# Mutating a nanobody against a Cds6 C-terminal domain-containing protein

Target, a Burkholderiales Cds6 C-terminal domain-containing protein (possibly a single domain of it): MLLKLGYRVKPADSGPASQEVESTVKAWASAWAAKDVKAYLALYGKEFDPPGSQSRSAWEQERKLKITSKSKIEVRVDGLAVEVAGDKATAKFRQDYKAGALAVSSRKTLELIKRGDQWHIVKETVGG

Starting nanobody: EVQLVESGGGLVQAGGSLRLSCVASGITSRYLDLAWYRQPPGNERDWVATISEDITYYADSVKGRFTVSRDNAKNTLYLQMNSLEPEDTATYYCWDDFYYIWGQGTLVTVSS

Here is the predicted structure of the unmutated complex.
């Protein structure tokens, strides 16, 4: 938008921060599908608020067991939409998950914060 | 949509047994990964047991006393609780981490 007219229209979230968040979500899905529990959990920040009233340690223990127990995991992220506001971001997408006989499709929202040069997941919800 | 409804809670003496049920409705796929959690009064929810495909996992505090199982034809998850202790007193919740659905819970009270 031209400054000559006294206003500026902000562009959509297409800058480097949005691309960084997209890369983080793809790394998250890739770590999950590779059954790389260390890499998967490392993408969750210390501020992560597990769903419900779960303790962080209960959430981590159960996630680790479910990931390691599967012989093969497939995770696809479709329709990824990212919004960035300063050091905070929201990623919304359709998640397709397959493991054994289980196949589930859902809408996922990840809320992230940037610390240093890295984005970390701080909330994970389904629906919406 | 997916709904989970727990039942089977109640008052039982220490050393006793209860079987909890979690009926799932609105399921669009078979063999959902389901878990039991419990929330003692004034505390966070603790993980109790998970069934993933046909493999079962238990928290250390309940191993050997609790058994999780399911009946796919009835879309029902069960928690058989034996040798109950007062420390097992809690509201028990069924959980589906793919749809992020909790049930409303069923209260288990174990008296000494």
């Amino acid at each position: 938008m031209l400054l000559k007219l006294g206003y500026r229209v902000k562009p959509a979230d297409s800058g480097p921060a949005s691309q960084e968040v997209e890369s983080t979500v793809k790394a998250w899905a890739s770590a999950w599908a590779a059954k790389d529990v260390k890499a998967y959990l490392a993408l969750y920040g210390k501020e992560f608020d597990p769903p419900g009233s779960q303790s962080r340690s209960a959430w981590e223990q159960e996630r680790k067991l479910k990931i390691t127990s599967k012989s093969k995991i497939e995770v696809r992220v479709d329709g990824l939409a990212v919004e960035v506001a300063g050091d905070k971001a929201t990623a919304k997408f359709r998640q397709d998950y397959k493991a054994g006989a289980l196949a589930v499709s859902s809408r996922k929202t990840l809320e992230l914060i940037k610390r240093g040069d890295q984005w970390h997941i701080v909330k994970e919800t389904v629906g919406g | 949509e997916v709904q989970l409804v727990e039942s089977g809670g109640g008052l039982v003496q220490a050393g006793g047994s209860l079987r909890l049920s979690c009926v799932a409705s609105g399921i669009t796929s078979r063999y959902l990964d389901l878990a039991w959690y419990r929330q003692p009064p004034g505390n966070e929810r603790d993980w109790v047991a998970t069934i993933s495909e046909d493999i079962t996992y238990y928290a250390d505090s309940v191993k050997g006393r609790f058994t999780v199982s399911r009946d796919n034809a009835k879309n029902t998850l069960y928690l058989q609780m034996n040798s109950l202790e007062p420390e097992d007193t809690a509201t028990y919740y069924c959980w589906d981490d793919f749809y992020y659905i909790w049930g409303q819970g069923t209260l288990v009270t174990v008296s000494s």

The target site combined a charged helical stretch (Glu62, Arg63, Lys66) and neighbouring Lys70, a hydrophobic strand surface (Tyr97, Leu102, Val104), and a loop beginning at Pro51, near Glu124 and Val126. The nanobody engaged it through its framework and its three binding loops, CDR1 to CDR3. Residues are numbered sequentially along each chain, not by an antibody scheme.

All structures and mutation effects were inferred from computational predictions rather than measured. Each design was made from and compared with the best so far, called the working design.

## Proline in place of Asp33, tryptophan in place of Phe98

Asp33 in CDR1 formed salt bridges with target Lys66 and Lys70, while Phe98 in CDR3 lay against the hydrophobic strands. With proline and tryptophan there, predicted affinity was much lower. No reliable binding arrangement emerged, so the effects of lost charge and added bulk could not be separated.

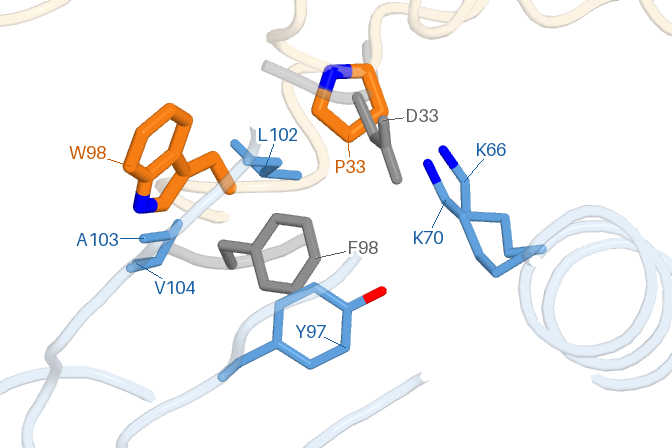
Pro33 and Trp98 near target Lys66, Lys70 and Tyr97, with old side chains gray, new ones orange and target residues blue. Throughout, dashed lines are the polar contacts of just the one model drawn; the text goes by what most predictions agree on, which may be fewer bonds.

## Isoleucine in place of Asp33

This design changed only the nanobody's partner for target Lys66 and Lys70. It was expected to be a far weaker binder, and its placement was uncertain. A hydrocarbon side chain presumably could not replace an acid between positive charges.

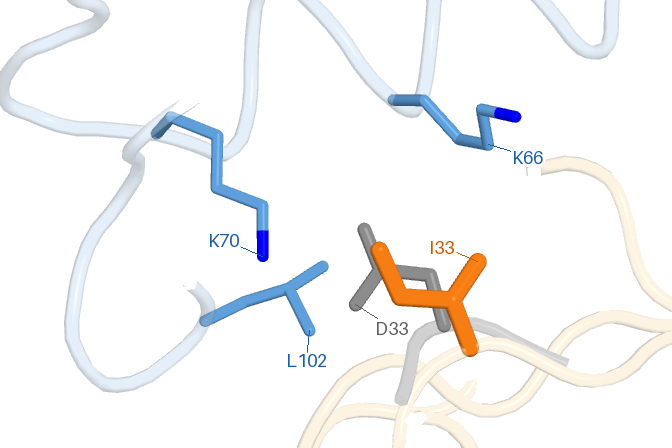
Isoleucine in place of Asp33, with target Lys66, Lys70 and Leu102.

## Aspartate in place of Phe98, isoleucine in place of Tyr100

In CDR3, Phe98 touched target Tyr97, Leu102 and Val104, and Tyr100 touched target Pro51, Thr125 and Val126. Replacing them raised predicted affinity, and this became the working design.

Asp98 kept contact with target Tyr97 and Val104, and Ile100 added target Glu124, although nanobody Asp33 lost its bridge to Lys66. These mixed changes did not clearly explain the gain.

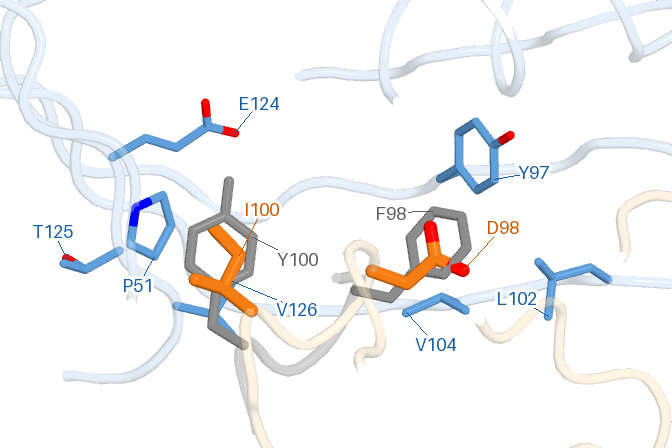
The new Asp98 and Ile100, with target Pro51, Tyr97, Val104 and Glu124.

## Threonine in place of Glu53, glutamate in place of Tyr57

In CDR2, Glu53 rested against target Lys70, and Tyr57 against target Leu65 and Ser69. Predicted affinity fell sharply, and no dependable complex was obtained. Removing an acid near the lysine, or aromatic cover from the helix, may have been responsible.

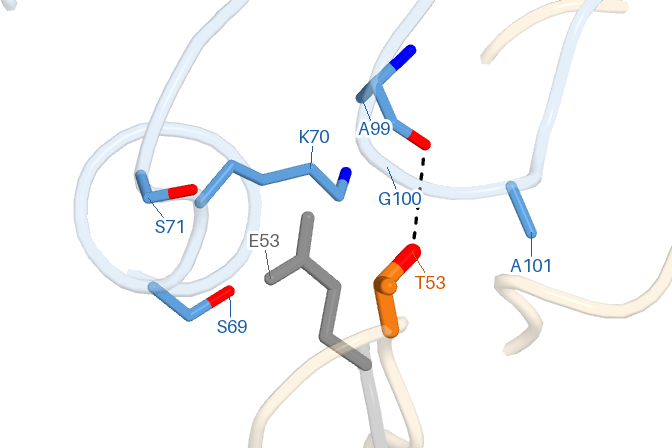
Threonine in place of Glu53, with target Ser69, Lys70 and Ala101.

## Tryptophan in place of Asp33, leucine in place of Asp98

Nanobody Asp33 now bridged to target Lys70 and touched Lys66 and Leu102; Asp98 met target Tyr97 and Val104. The expected result was a much weaker binder.

Trp33 made a backbone hydrogen bond with target Lys66, and Leu98 spread across the hydrophobic surface to target Trp32. However, target Lys70 lost its salt bridge and its contacts with nanobody Ser52 and Glu53, which probably outweighed the added packing.

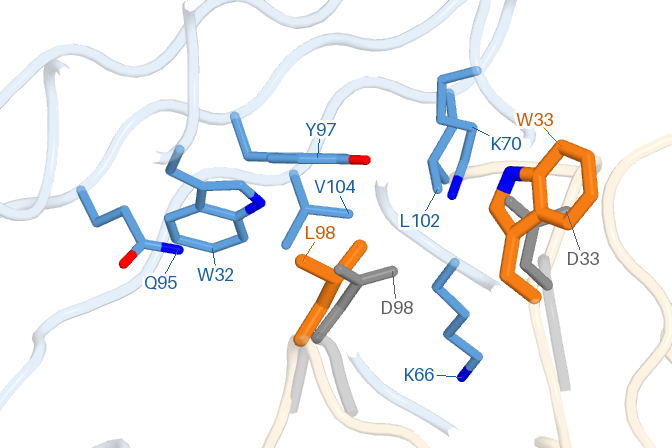
The new Trp33 and Leu98, with target Trp32, Lys66, Lys70 and Leu102.

## Phenylalanine in place of Tyr31, aspartate in place of Glu53, leucine in place of Trp95

The original nanobody residues touched target Ala101, Lys70 and Pro51, respectively. Predicted affinity was far lower, with no trustworthy pose. Each mutation kept the general chemistry but made the side chain smaller, so lost reach was a possible cause.

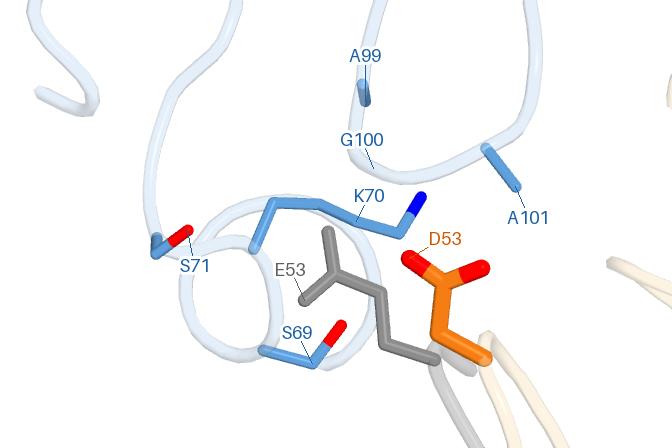
Aspartate in place of Glu53, with target Ser69, Lys70 and Ala101.

## Aspartate in place of Leu32, leucine in place of Ile100

Nanobody Leu32 only grazed target Leu102, whereas Ile100 lay against target Pro51 and Glu124 to Val126. This pair of mutations greatly lowered predicted affinity.

Asp32 stayed at the margin, and Leu100 lost target Pro51. Despite new contacts elsewhere, that loss or a charge disturbing CDR1 could account for the decline.

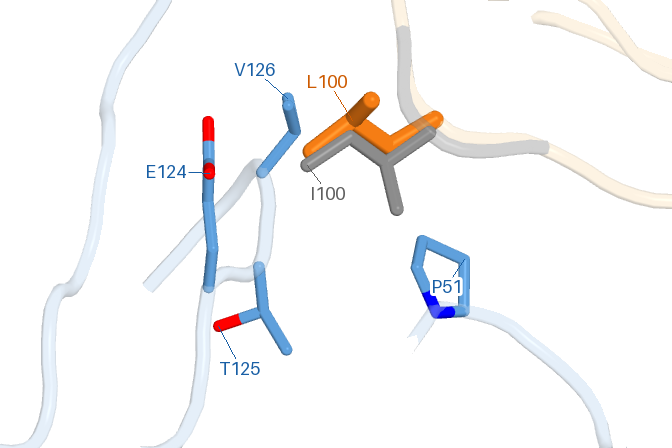
Leucine in place of Ile100, with target Pro51, Glu124 and Val126.

## Lysines in place of Ser29 and Leu32, serine in place of Asp33

In CDR1, Ser29 and Leu32 skimmed the target around Leu102, and Asp33 paired with target Lys70. The design was expected to bind much more weakly and could not be placed reliably. A more positive loop may have repelled the target's lysines.

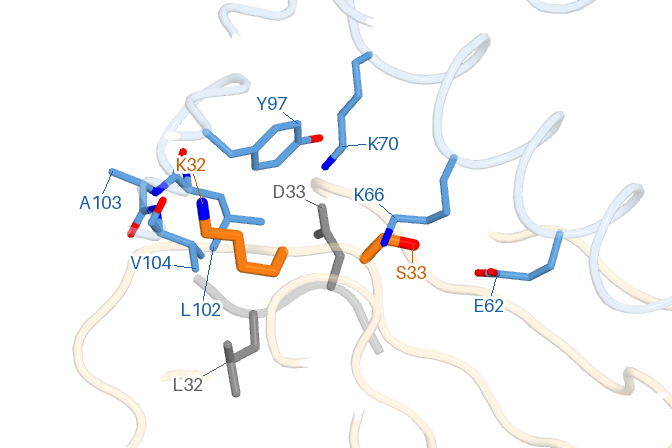
The new Lys32 and Ser33, laid onto the earlier design's pose, with target Lys66, Lys70 and Leu102.

## Histidine in place of Tyr99, valine in place of Ile100

In CDR3, Tyr99 covered target Val104, while Ile100 reached target Pro51 and the Val126 strand. Predicted affinity dropped steeply. Without a credible complex, neither mutation could be singled out.

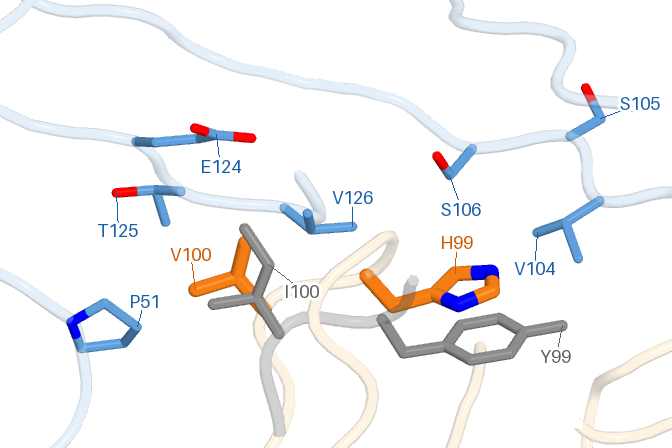
The new His99 and Val100, with target Pro51, Val104 and Val126.

## Valine in place of Leu32

Nanobody Leu32 made only glancing contact with target Leu102. Valine gave a far lower predicted affinity and left the pose unresolved. So slight a contact did not explain this; leucine may instead have supported the shape of CDR1.

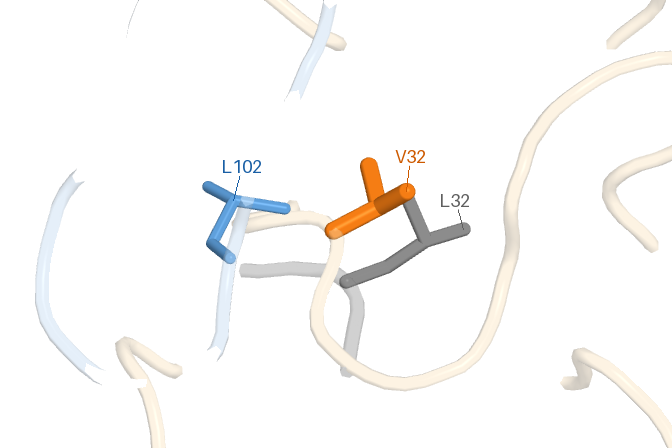
Valine in place of Leu32, with target Leu102.

## Lysine in place of Tyr99, glutamate in place of Ile100

These CDR3 residues had covered target Val104 and the patch around Pro51 and Val126. A much weaker binder was predicted, with no well-defined complex. Charges were plausibly a poor match for these largely nonpolar surfaces.

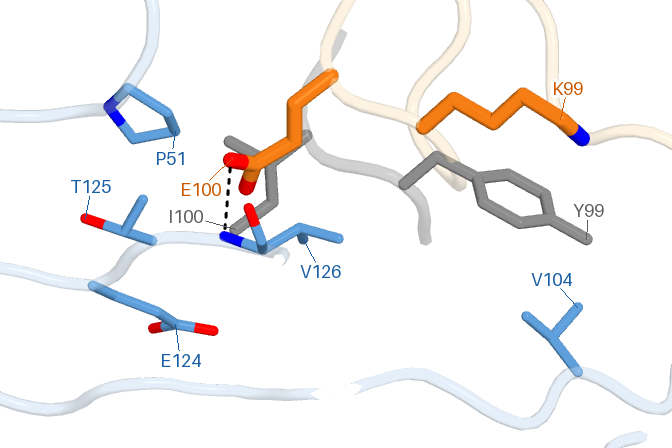
The new Lys99 and Glu100, with target Pro51, Val104 and Glu124.

## Serine in place of Asp97

Asp97 in CDR3 formed salt bridges with target Arg63 and Lys66 but also sat near the target's negative Glu62. Predicted affinity was higher with serine, which entered the working design.

Ser97 hydrogen-bonded to the same basic residues, and nanobody Asp33 and Asp98 gained salt bridges to target Lys66. A neutral hydroxyl probably relieved repulsion while preserving polar contact.

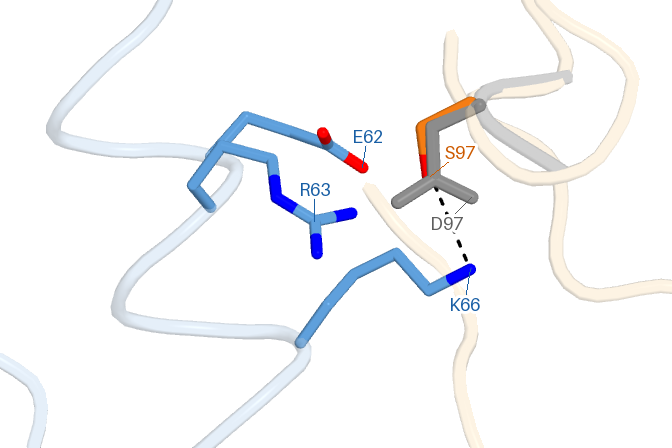
Serine in place of Asp97, with target Glu62, Arg63 and Lys66.

## Histidine in place of Tyr99

Here the nanobody's ring against target Val104 was changed alone. Predicted affinity was essentially unchanged, and the working design kept tyrosine. His99 also touched Val104, suggesting that either ring sufficed. This cast suspicion on Val100 in the earlier pair, although that design still carried Asp97.

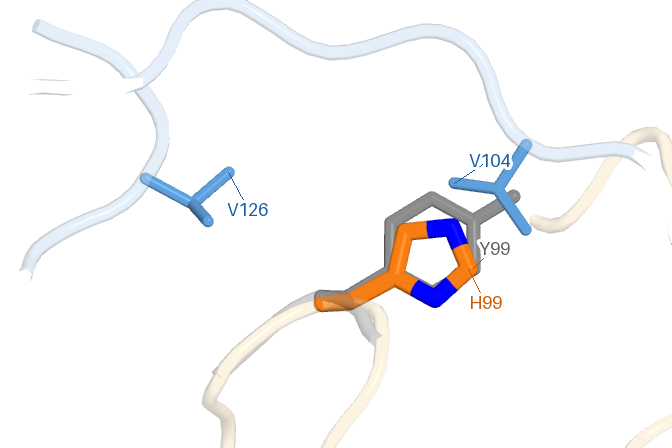
Histidine in place of Tyr99, with target Val104 and Val126.

## Isoleucine in place of Tyr31, lysine in place of Asp33, glutamine in place of Ser52

Nanobody Tyr31 touched target Ala101, Asp33 paired with target Lys66 and Lys70, and Ser52 hydrogen-bonded to target Ser69 and Lys70. Expected binding was far weaker, and the geometry was uncertain. Charge reversal beside the lysines was a likely contributor, though it was not tested alone.

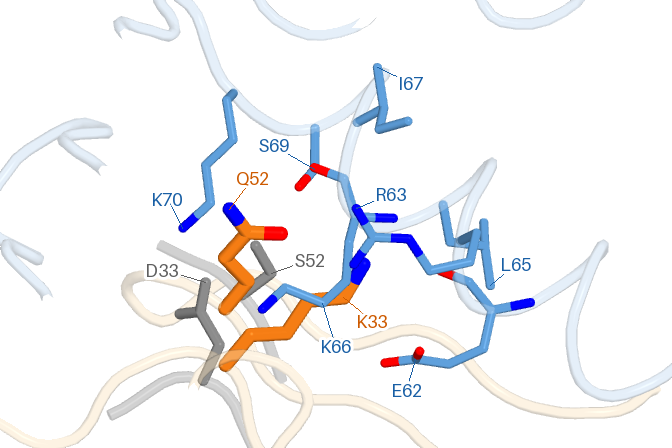
The new Lys33 and Gln52, laid onto the earlier design's pose, with target Lys66, Ser69 and Lys70.

## Glutamate in place of Ile100

Nanobody Ile100 contacted target Pro51, Glu124, Thr125 and Val126. With glutamate, predicted affinity was lower.

Glu100 hydrogen-bonded to the backbone of target Val126 but lost Pro51 and lay close to the like-charged Glu124. Nanobody Trp102 also lost contacts with the target loop. Repulsion and poorer packing probably cost more than the new bond supplied.

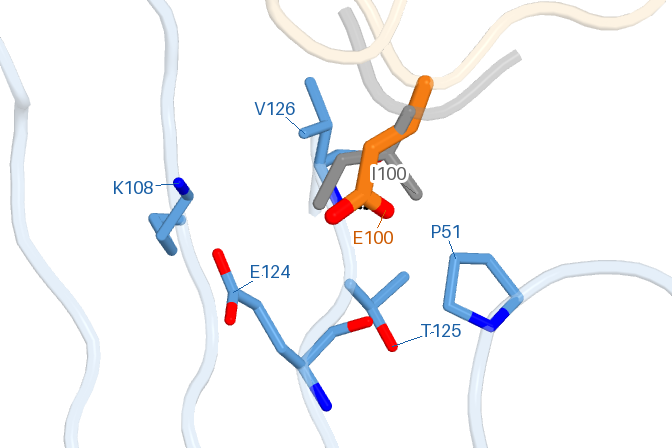
Glutamate in place of Ile100, with target Pro51, Glu124 and Val126.

## Isoleucine in place of Thr28, histidine in place of Tyr99, tyrosine in place of Ile100

Nanobody Thr28 had no consistent target contact, Tyr99 met target Val104, and Ile100 met target Pro51 and the Val126 strand. This design was expected to be a stronger binder, and all three mutations were kept.

Ile28 likewise made no steady contact, and His99 stayed on target Val104. The restored Tyr100 lay against target Pro51 and Val126 and hydrogen-bonded to Glu124, while nanobody Tyr31 and Leu32 settled against target Leu102. Tyrosine's ring and hydroxyl may have suited this mixed patch, but its contribution was not isolated.

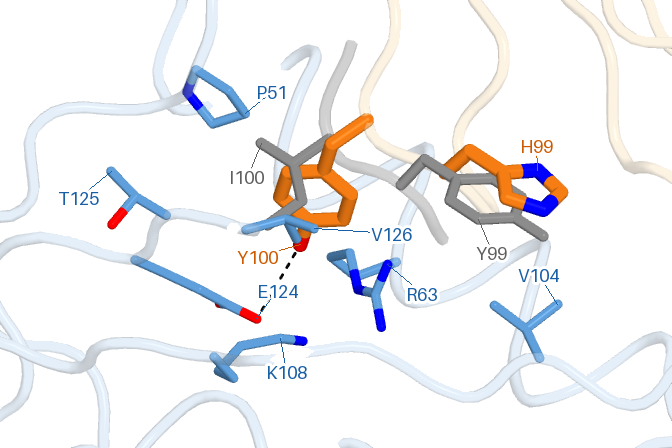
The new His99 and Tyr100, with target Pro51, Val104, Glu124 and Val126.

## The resulting nanobody

The best design overall was this last one: EVQLVESGGGLVQAGGSLRLSCVASGIISRYLDLAWYRQPPGNERDWVATISEDITYYADSVKGRFTVSRDNAKNTLYLQMNSLEPEDTATYYCWDSDHYIWGQGTLVTVSS

It differed from the start by Ile28, Ser97, Asp98 and His99. Its predicted affinity was much higher, and its interface was modelled with confidence.

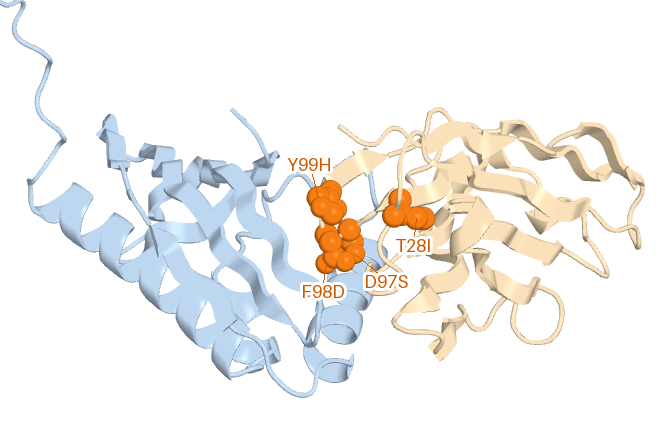
The whole final complex, with the target pale blue, the nanobody pale orange and side chains differing from the start as orange spheres.

## What the predictions favor

The predictions favor acids facing the target's lysines, above all nanobody Asp33: every design that replaced it was expected to bind far more weakly. Nanobody Asp98 can also pair with target Lys66, but position 97, near target Glu62, suits neutral serine better than aspartate.

On the hydrophobic surfaces, they favor leucine at nanobody position 32, tyrosine or histidine at 99, and an uncharged residue at 100 that reaches target Pro51, such as tyrosine or isoleucine. They argue against an acid at 100 and, less directly, against added positive charge in CDR1 or disturbing the CDR2 contacts with target Leu65 and Lys70. Framework residues Tyr37, Arg45 and Trp102 held the target's Pro51 loop but were never varied, so their preferences remain unknown.